Mutations in a minibinder against Tenascin-R

The target is a fibronectin type-III domain of human Tenascin-R.

Target sequence: APKNLRVGSRTATSLDLEWDNSEAEVQEYKVVYSTLAGEQYHEVLVPRGIGPTTRATLTDLVPGTEYGVGISAVMNSQQSVPATMNARTELD

Starting binder sequence: GLLRRARFRRGDELIIEIVDNGDGTYSVYARIYRDGRLIEALSDEPIIAESFETAELLFNLLLNVYKRWVREMFGEEAVEGFEYEYREHRR

Computed backbone of the complex, before any changes:
Amino acid sequence: APKNLRVGSRTATSLDLEWDNSEAEVQEYKVVYSTLAGEQYHEVLVPRGIGPTTRATLTDLVPGTEYGVGISAVMNSQQSVPATMNARTELD
Amino acid sequence: GLLRRARFRRGDELIIEIVDNGDGTYSVYARIYRDGRLIEALSDEPIIAESFETAELLFNLLLNVYKRWVREMFGEEAVEGFEYEYREHRR
Repeated sequence: APKNLRVGSRTATSLDLEWDNSEAEVQEYKVVYSTLAGEQYHEVLVPRGIGPTTRATLTDLVPGTEYGVGISAVMNSQQSVPATMNARTELD
Repeated sequence: GLLRRARFRRGDELIIEIVDNGDGTYSVYARIYRDGRLIEALSDEPIIAESFETAELLFNLLLNVYKRWVREMFGEEAVEGFEYEYREHRR
């Protein structure tokens, strides 16, 4: 599972996520997210970032809303067990 | 104290829990164990909820993430392998 999941900056409609890169053979991550109630489920594939971390910005989010996020490392159609975190968007 | 647990075993154990912290808050997390020893925390910090109702929502959200992962990796039948413990919550 990816390590050190954290939120960088955030706005009312976006969340910047960052995590440490997995082993070199991992070249992409699957990011899933939804509201706390499970609404507005989304999946995004994110290419491995250059350097020690990978970042992703979730957009088109609802203000003042808590989201659950799961991130899996992807290699040859295998997925790691997801790492998870929650984050809330700013108020509008 | 432990209030809810979901457990999936495939060699290692994937465990998702709600723990009553005793101060009006609740911890929700997912972890991997091997032979009873913690080998990986799947979130860097437990998610802290300020009500049991919120803790249950978070628990179900996490459970759905891991059920989806199990389904994608091992098939729909494997999702039936989750085992559950529910303990009574008192206010």

Every gain, loss and neutral effect described here, like every structure, is a computational estimate rather than a measurement.

The first mutant, L58W, is predicted to bind better than the starting design. In the binder's first helix, leucine 58 reaches only target L36. Tryptophan keeps that contact and spreads across target E66, Y67, G68 and N86. Glycine has no side chain, so the strand surface around target G68 probably leaves room for a broad, flat ring. This mutant becomes the working design.

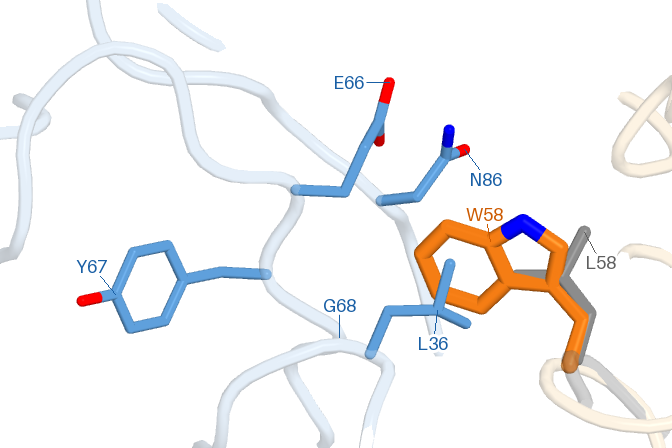
L58W beside target L36, E66, Y67, G68 and N86, with the old side chain in gray, the new one in orange and target residues in blue. Throughout, dashed lines are the polar contacts of just the one model drawn; a bond that most other predictions lack is treated as absent in the text.

Y66W, further along the same helix, brings a large predicted loss. The binder's tyrosine lies against target V81, P82 and T84 and hydrogen bonds to the P82 backbone. With tryptophan, the binder cannot be placed reliably, so there are no new contacts to interpret. The larger ring may not fit this site, and tyrosine stays.

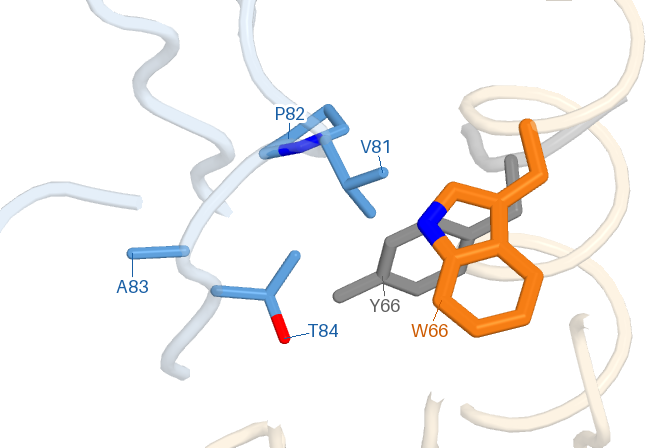
Y66W with target V81, P82, A83 and T84.

With Y66F, computed binding goes down sharply, and again the modelled complex is uncertain. Phenylalanine keeps the ring and lacks only the hydroxyl, which suggests that the hydrogen bond to the target P82 backbone is an important part of what tyrosine supplies. The mutation is dropped.

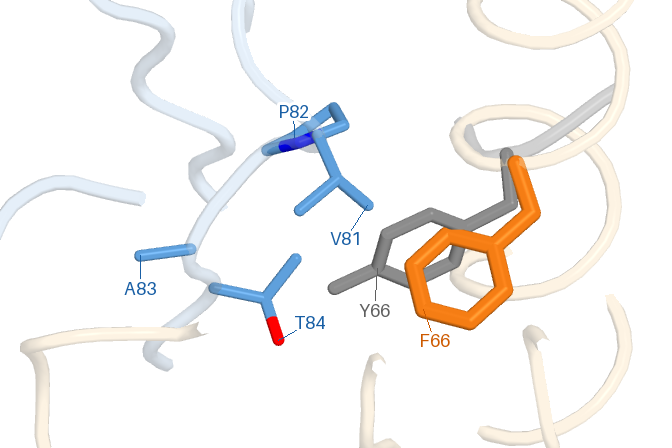
Y66F, overlaid on the working design's pose, with target V81, P82, A83 and T84.

L62F + R68E + M73H is predicted to bind far worse. Binder F62 adds target G68 to its contact with T84, and binder I32 now meets target V81. However, E68 loses the arginine's contact with target Y41, and H73 keeps target Q79 but gives up Q78. The lost contacts may outweigh the new ones, though no single mutation can be blamed. None is kept.

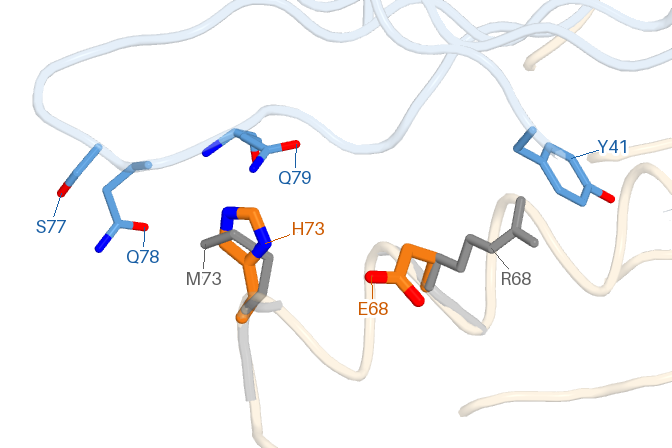
M73H and R68E with target Y41, S77, Q78 and Q79.

L61R + Y66L + R68G is predicted to be severely damaging. The original helix residues touch target L36, G68, Y41 and the patch around P82, while the mutant has no dependable binding arrangement. Losing binder Y66 could be enough, given the single mutants there, but a charge at 61 and a helix-loosening glycine may add to the cost. The working design is unchanged.

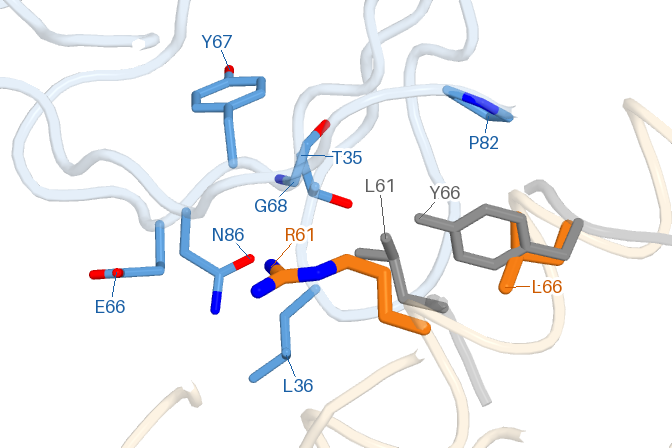
L61R and Y66L near target L36, E66, Y67, G68, P82 and N86.

For E40R + L42V + R68V, the result is a large predicted loss. Binder E40 forms a salt bridge with target K3, whereas arginine puts a like charge beside it, despite bonding to the target P2 backbone. V42 retains the leucine's contacts, and V68 only grazes target Y41 and E43. Elsewhere, binder I32 gains target V81 and binder D44 loses its bond to the target L5 backbone. Repulsion is one plausible contributor, and the set is discarded.

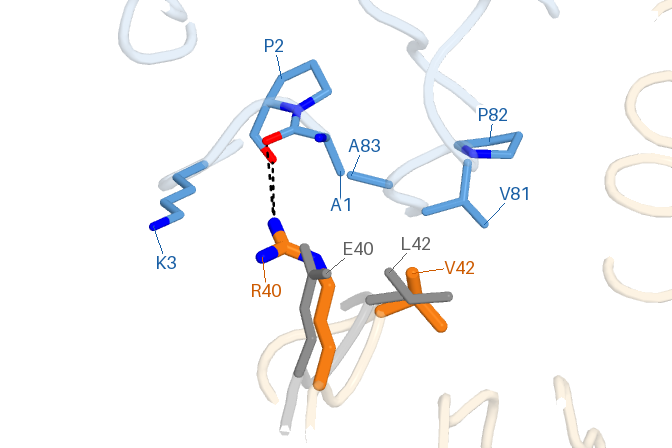
L42V and E40R with target A1, P2, K3, V81, P82 and A83.

L61T leaves computed binding about the same. Leucine's nonpolar contacts with target L36 and G68 give way to a hydrogen bond from threonine to the L36 backbone, and binder Y66 gains a bond to target T84. The exchange appears roughly even, and the working design keeps L61.

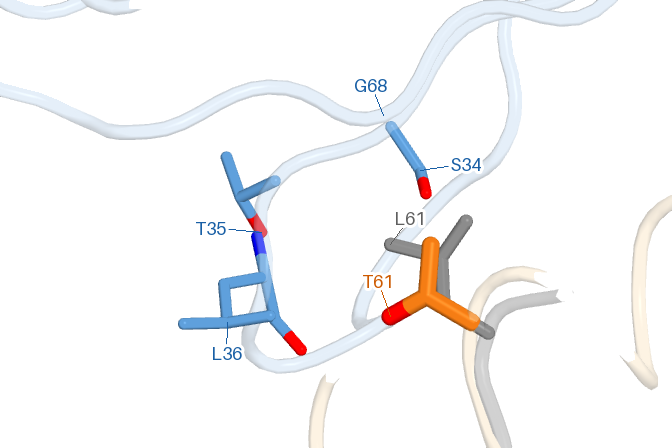
L61T with target S34, T35, L36 and G68.

E40S + L61Y + E72Q is predicted to bind worse. Y61 keeps the leucine's contacts and adds hydrogen bonds to the backbone of target G68 and V69, while binder R68 gains one to target Y41. Against this, the salt bridges from binder E40 to target K3 and binder E72 to target K30 disappear, although Q72 still hydrogen bonds to K30. Binder W58 also loses target Y67 and G68. Any of these losses could matter, and the mutations are not retained.

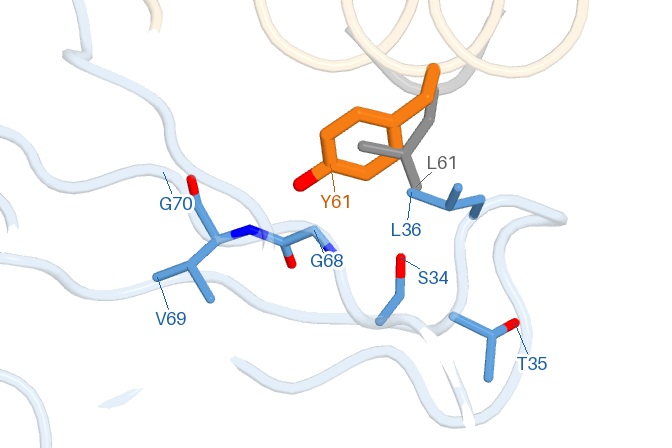
L61Y with target S34, T35, L36, G68, V69 and G70.

I18L + D44E + L61F gives a predicted gain. Position 18, in a binder strand, has no lasting target contact before or after. In a binder loop, E44 keeps the hydrogen bond to the target N4 backbone and rests against N4, but loses the bond to L5. F61 lies over target G68 and V69, where leucine touched L36 and G68. Another flat ring may suit this surface, although the mutations cannot be credited separately. All three enter the working design.

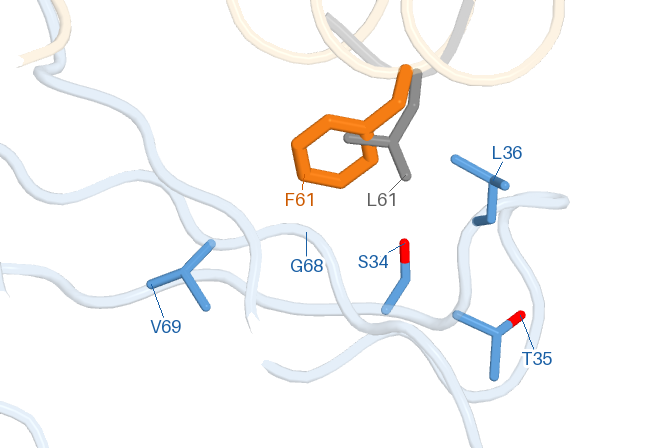
L61F with target S34, T35, L36, G68 and V69.

With E44G + W58H + F61A, computed binding goes down. All three side chains shrink: G44 lets go of target N4, H58 loses target Y67 and G68 while adding a hydrogen bond to N86, and A61 reaches only target L36. New contacts from binder N64, V65 and Y66 apparently do not make up for the reduced coverage. The working design stands.

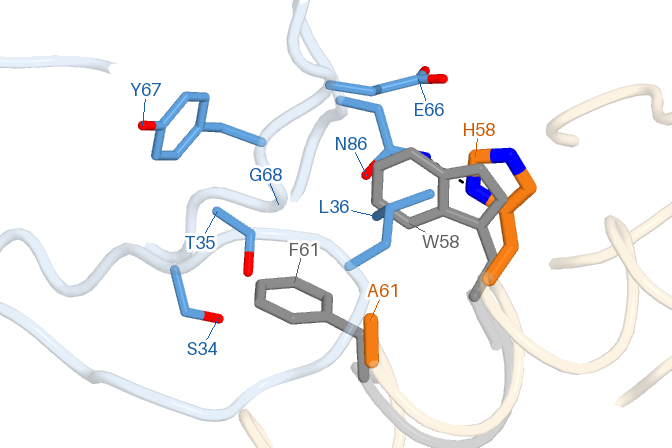
W58H and F61A near target L36, E66, Y67, G68 and N86.

S43N is predicted to be tolerated, with little change either way. Serine and asparagine at this binder loop position both just brush target T84. Neighbouring E44 picks up a contact with target K3 to no evident benefit, and the mutation is not adopted.

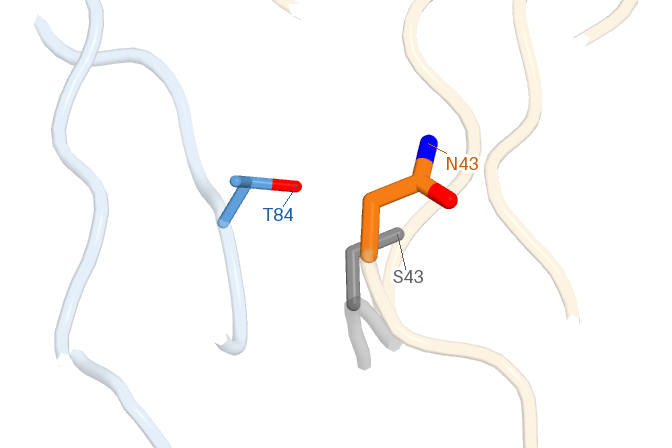
S43N with target T84.

F61G is predicted to bind much worse. Removing the ring uncovers target G68 and V69, and glycine makes only a glancing contact with target Y41. Binder L57 also loses target L36, and binder R68 stops resting against Y41 and approaches the like-charged target K30, although binder N64 and Y66 gain contacts. The side chain at 61 probably helps to seat the helix, which glycine may also destabilize. F61 stays.

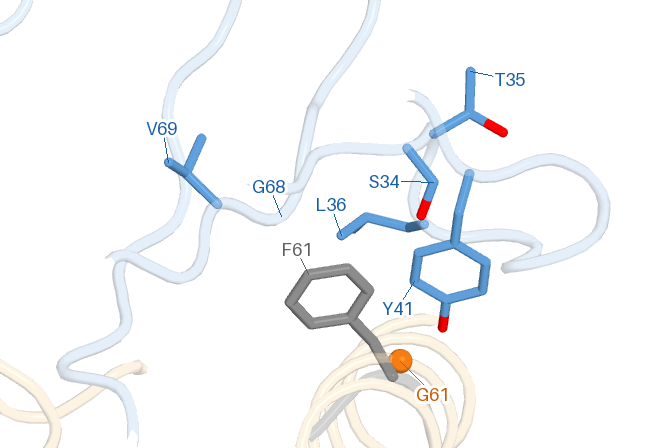
F61G with target S34, T35, L36, Y41, G68 and V69.

M73E has an essentially neutral predicted effect. Glutamate follows methionine in lying along target loop residues Q78 and Q79, and adds a hydrogen bond to the Q79 backbone. Binder W69 also settles against Q79. This polar edge seems to accept either long side chain, and the working design retains methionine.

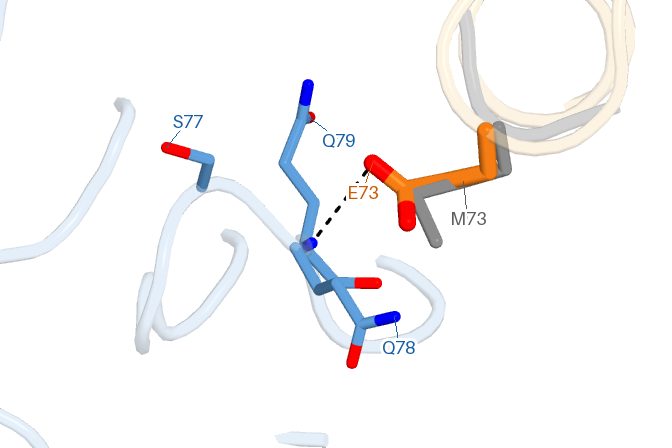
M73E with target S77, Q78 and Q79.

D12N + E44D + R68Y is predicted to be damaging. Binder loop position 12 makes no stable target contact in either form. The shorter D44 scarcely reaches target N4 and L5, and Y68 trades the arginine's hydrogen bond and packing with target Y41 for faint contact with K30 and E43. Either weakened site could explain the result, and none of the three is carried forward.

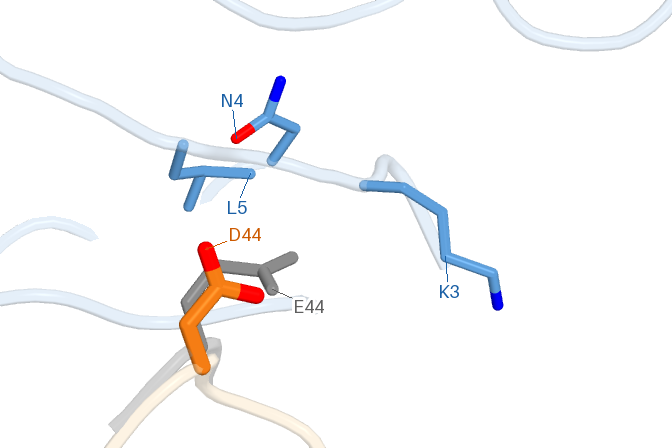
E44D with target K3, N4 and L5.

L42V on its own produces a predicted loss. Both residues sit against target V81 and make a backbone-to-backbone hydrogen bond with target T84, so the contacts do not explain the difference. Leucine remains in this binder loop.

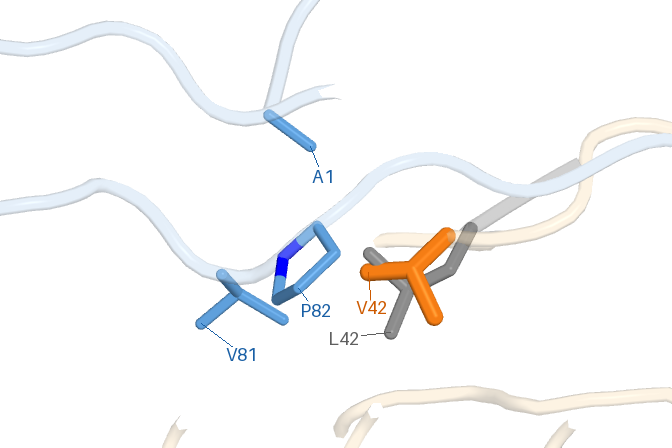
L42V with target A1, V81 and P82.

With S43T, computed binding goes up. Serine hardly reaches target T84, whereas threonine hydrogen bonds to it. Threonine's extra methyl group may hold the hydroxyl in a useful orientation, a geometry that neither serine nor asparagine seems to offer. Binder Y66 also gains a bond to T84, but that bond appears in neutral and damaging mutants too, so it is a less convincing explanation. S43T joins the working design.

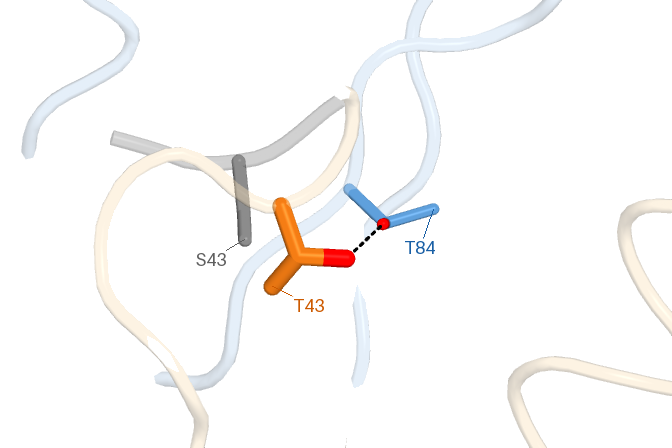
S43T with target T84.

E40Q is predicted to bind about as well as the working design. Glutamate's salt bridge with target K3 and hydrogen bond to the target A1 backbone fade to marginal contacts. These interactions evidently contribute little in the model, perhaps because water competes for them. E40 is kept.

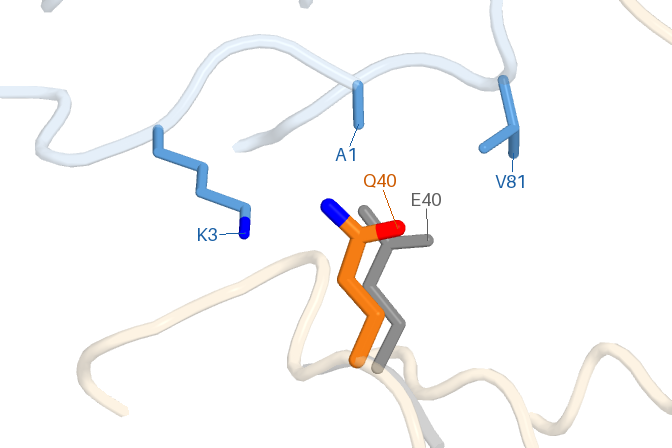
E40Q with target A1, K3 and V81.

The best design of the series carries I18L + S43T + D44E + L58W + L61F. It is predicted to bind far better than the start, and its interface is modelled with confidence.

Final binder sequence: GLLRRARFRRGDELIIELVDNGDGTYSVYARIYRDGRLIEALTEEPIIAESFETAELWFNFLLNVYKRWVREMFGEEAVEGFEYEYREHRR

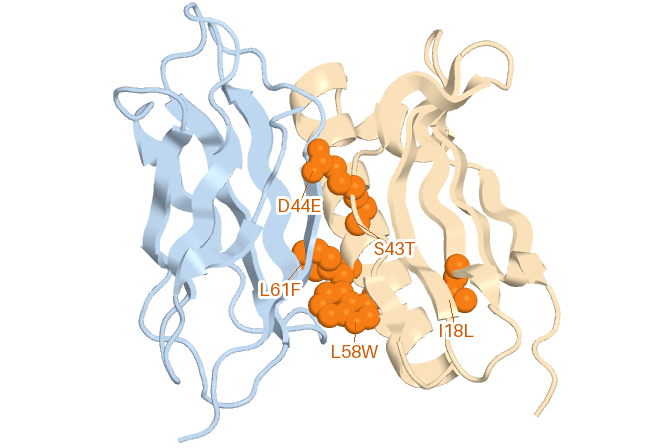
The whole final complex, with the target in pale blue, the binder in pale orange and side chains that differ from the start as orange spheres.

Against this target, the predictions favor a binder helix that lays aromatic side chains across the strands and the adjoining loop. Position 66 calls for tyrosine, with its ring against target V81, P82 and T84 and a hydrogen bond to the P82 backbone. Tryptophan is favored at 58, where it spans target L36, E66, Y67, G68 and N86. Phenylalanine at 61 covers target G68 and V69, although its predicted gain comes alongside other mutations and threonine does about as well as leucine. Binder W69 contacts the target loop from Q79 to P82, but is never varied.

In the binder's loop, the predictions favor leucine at 42 beside target V81 and threonine at 43 to hydrogen bond with target T84. Glutamate at 44 and arginine at helix position 68 reach target N4 and Y41 respectively, though their support comes only from combined mutations. There is more freedom at binder positions 40 and 73, which tolerate glutamine and glutamate respectively.

The clearest things to avoid, by these estimates, are replacing binder Y66 even with another aromatic residue, putting glycine at 61, and shortening L42 to valine. A positive charge beside target K3 is also suspect, on less direct evidence.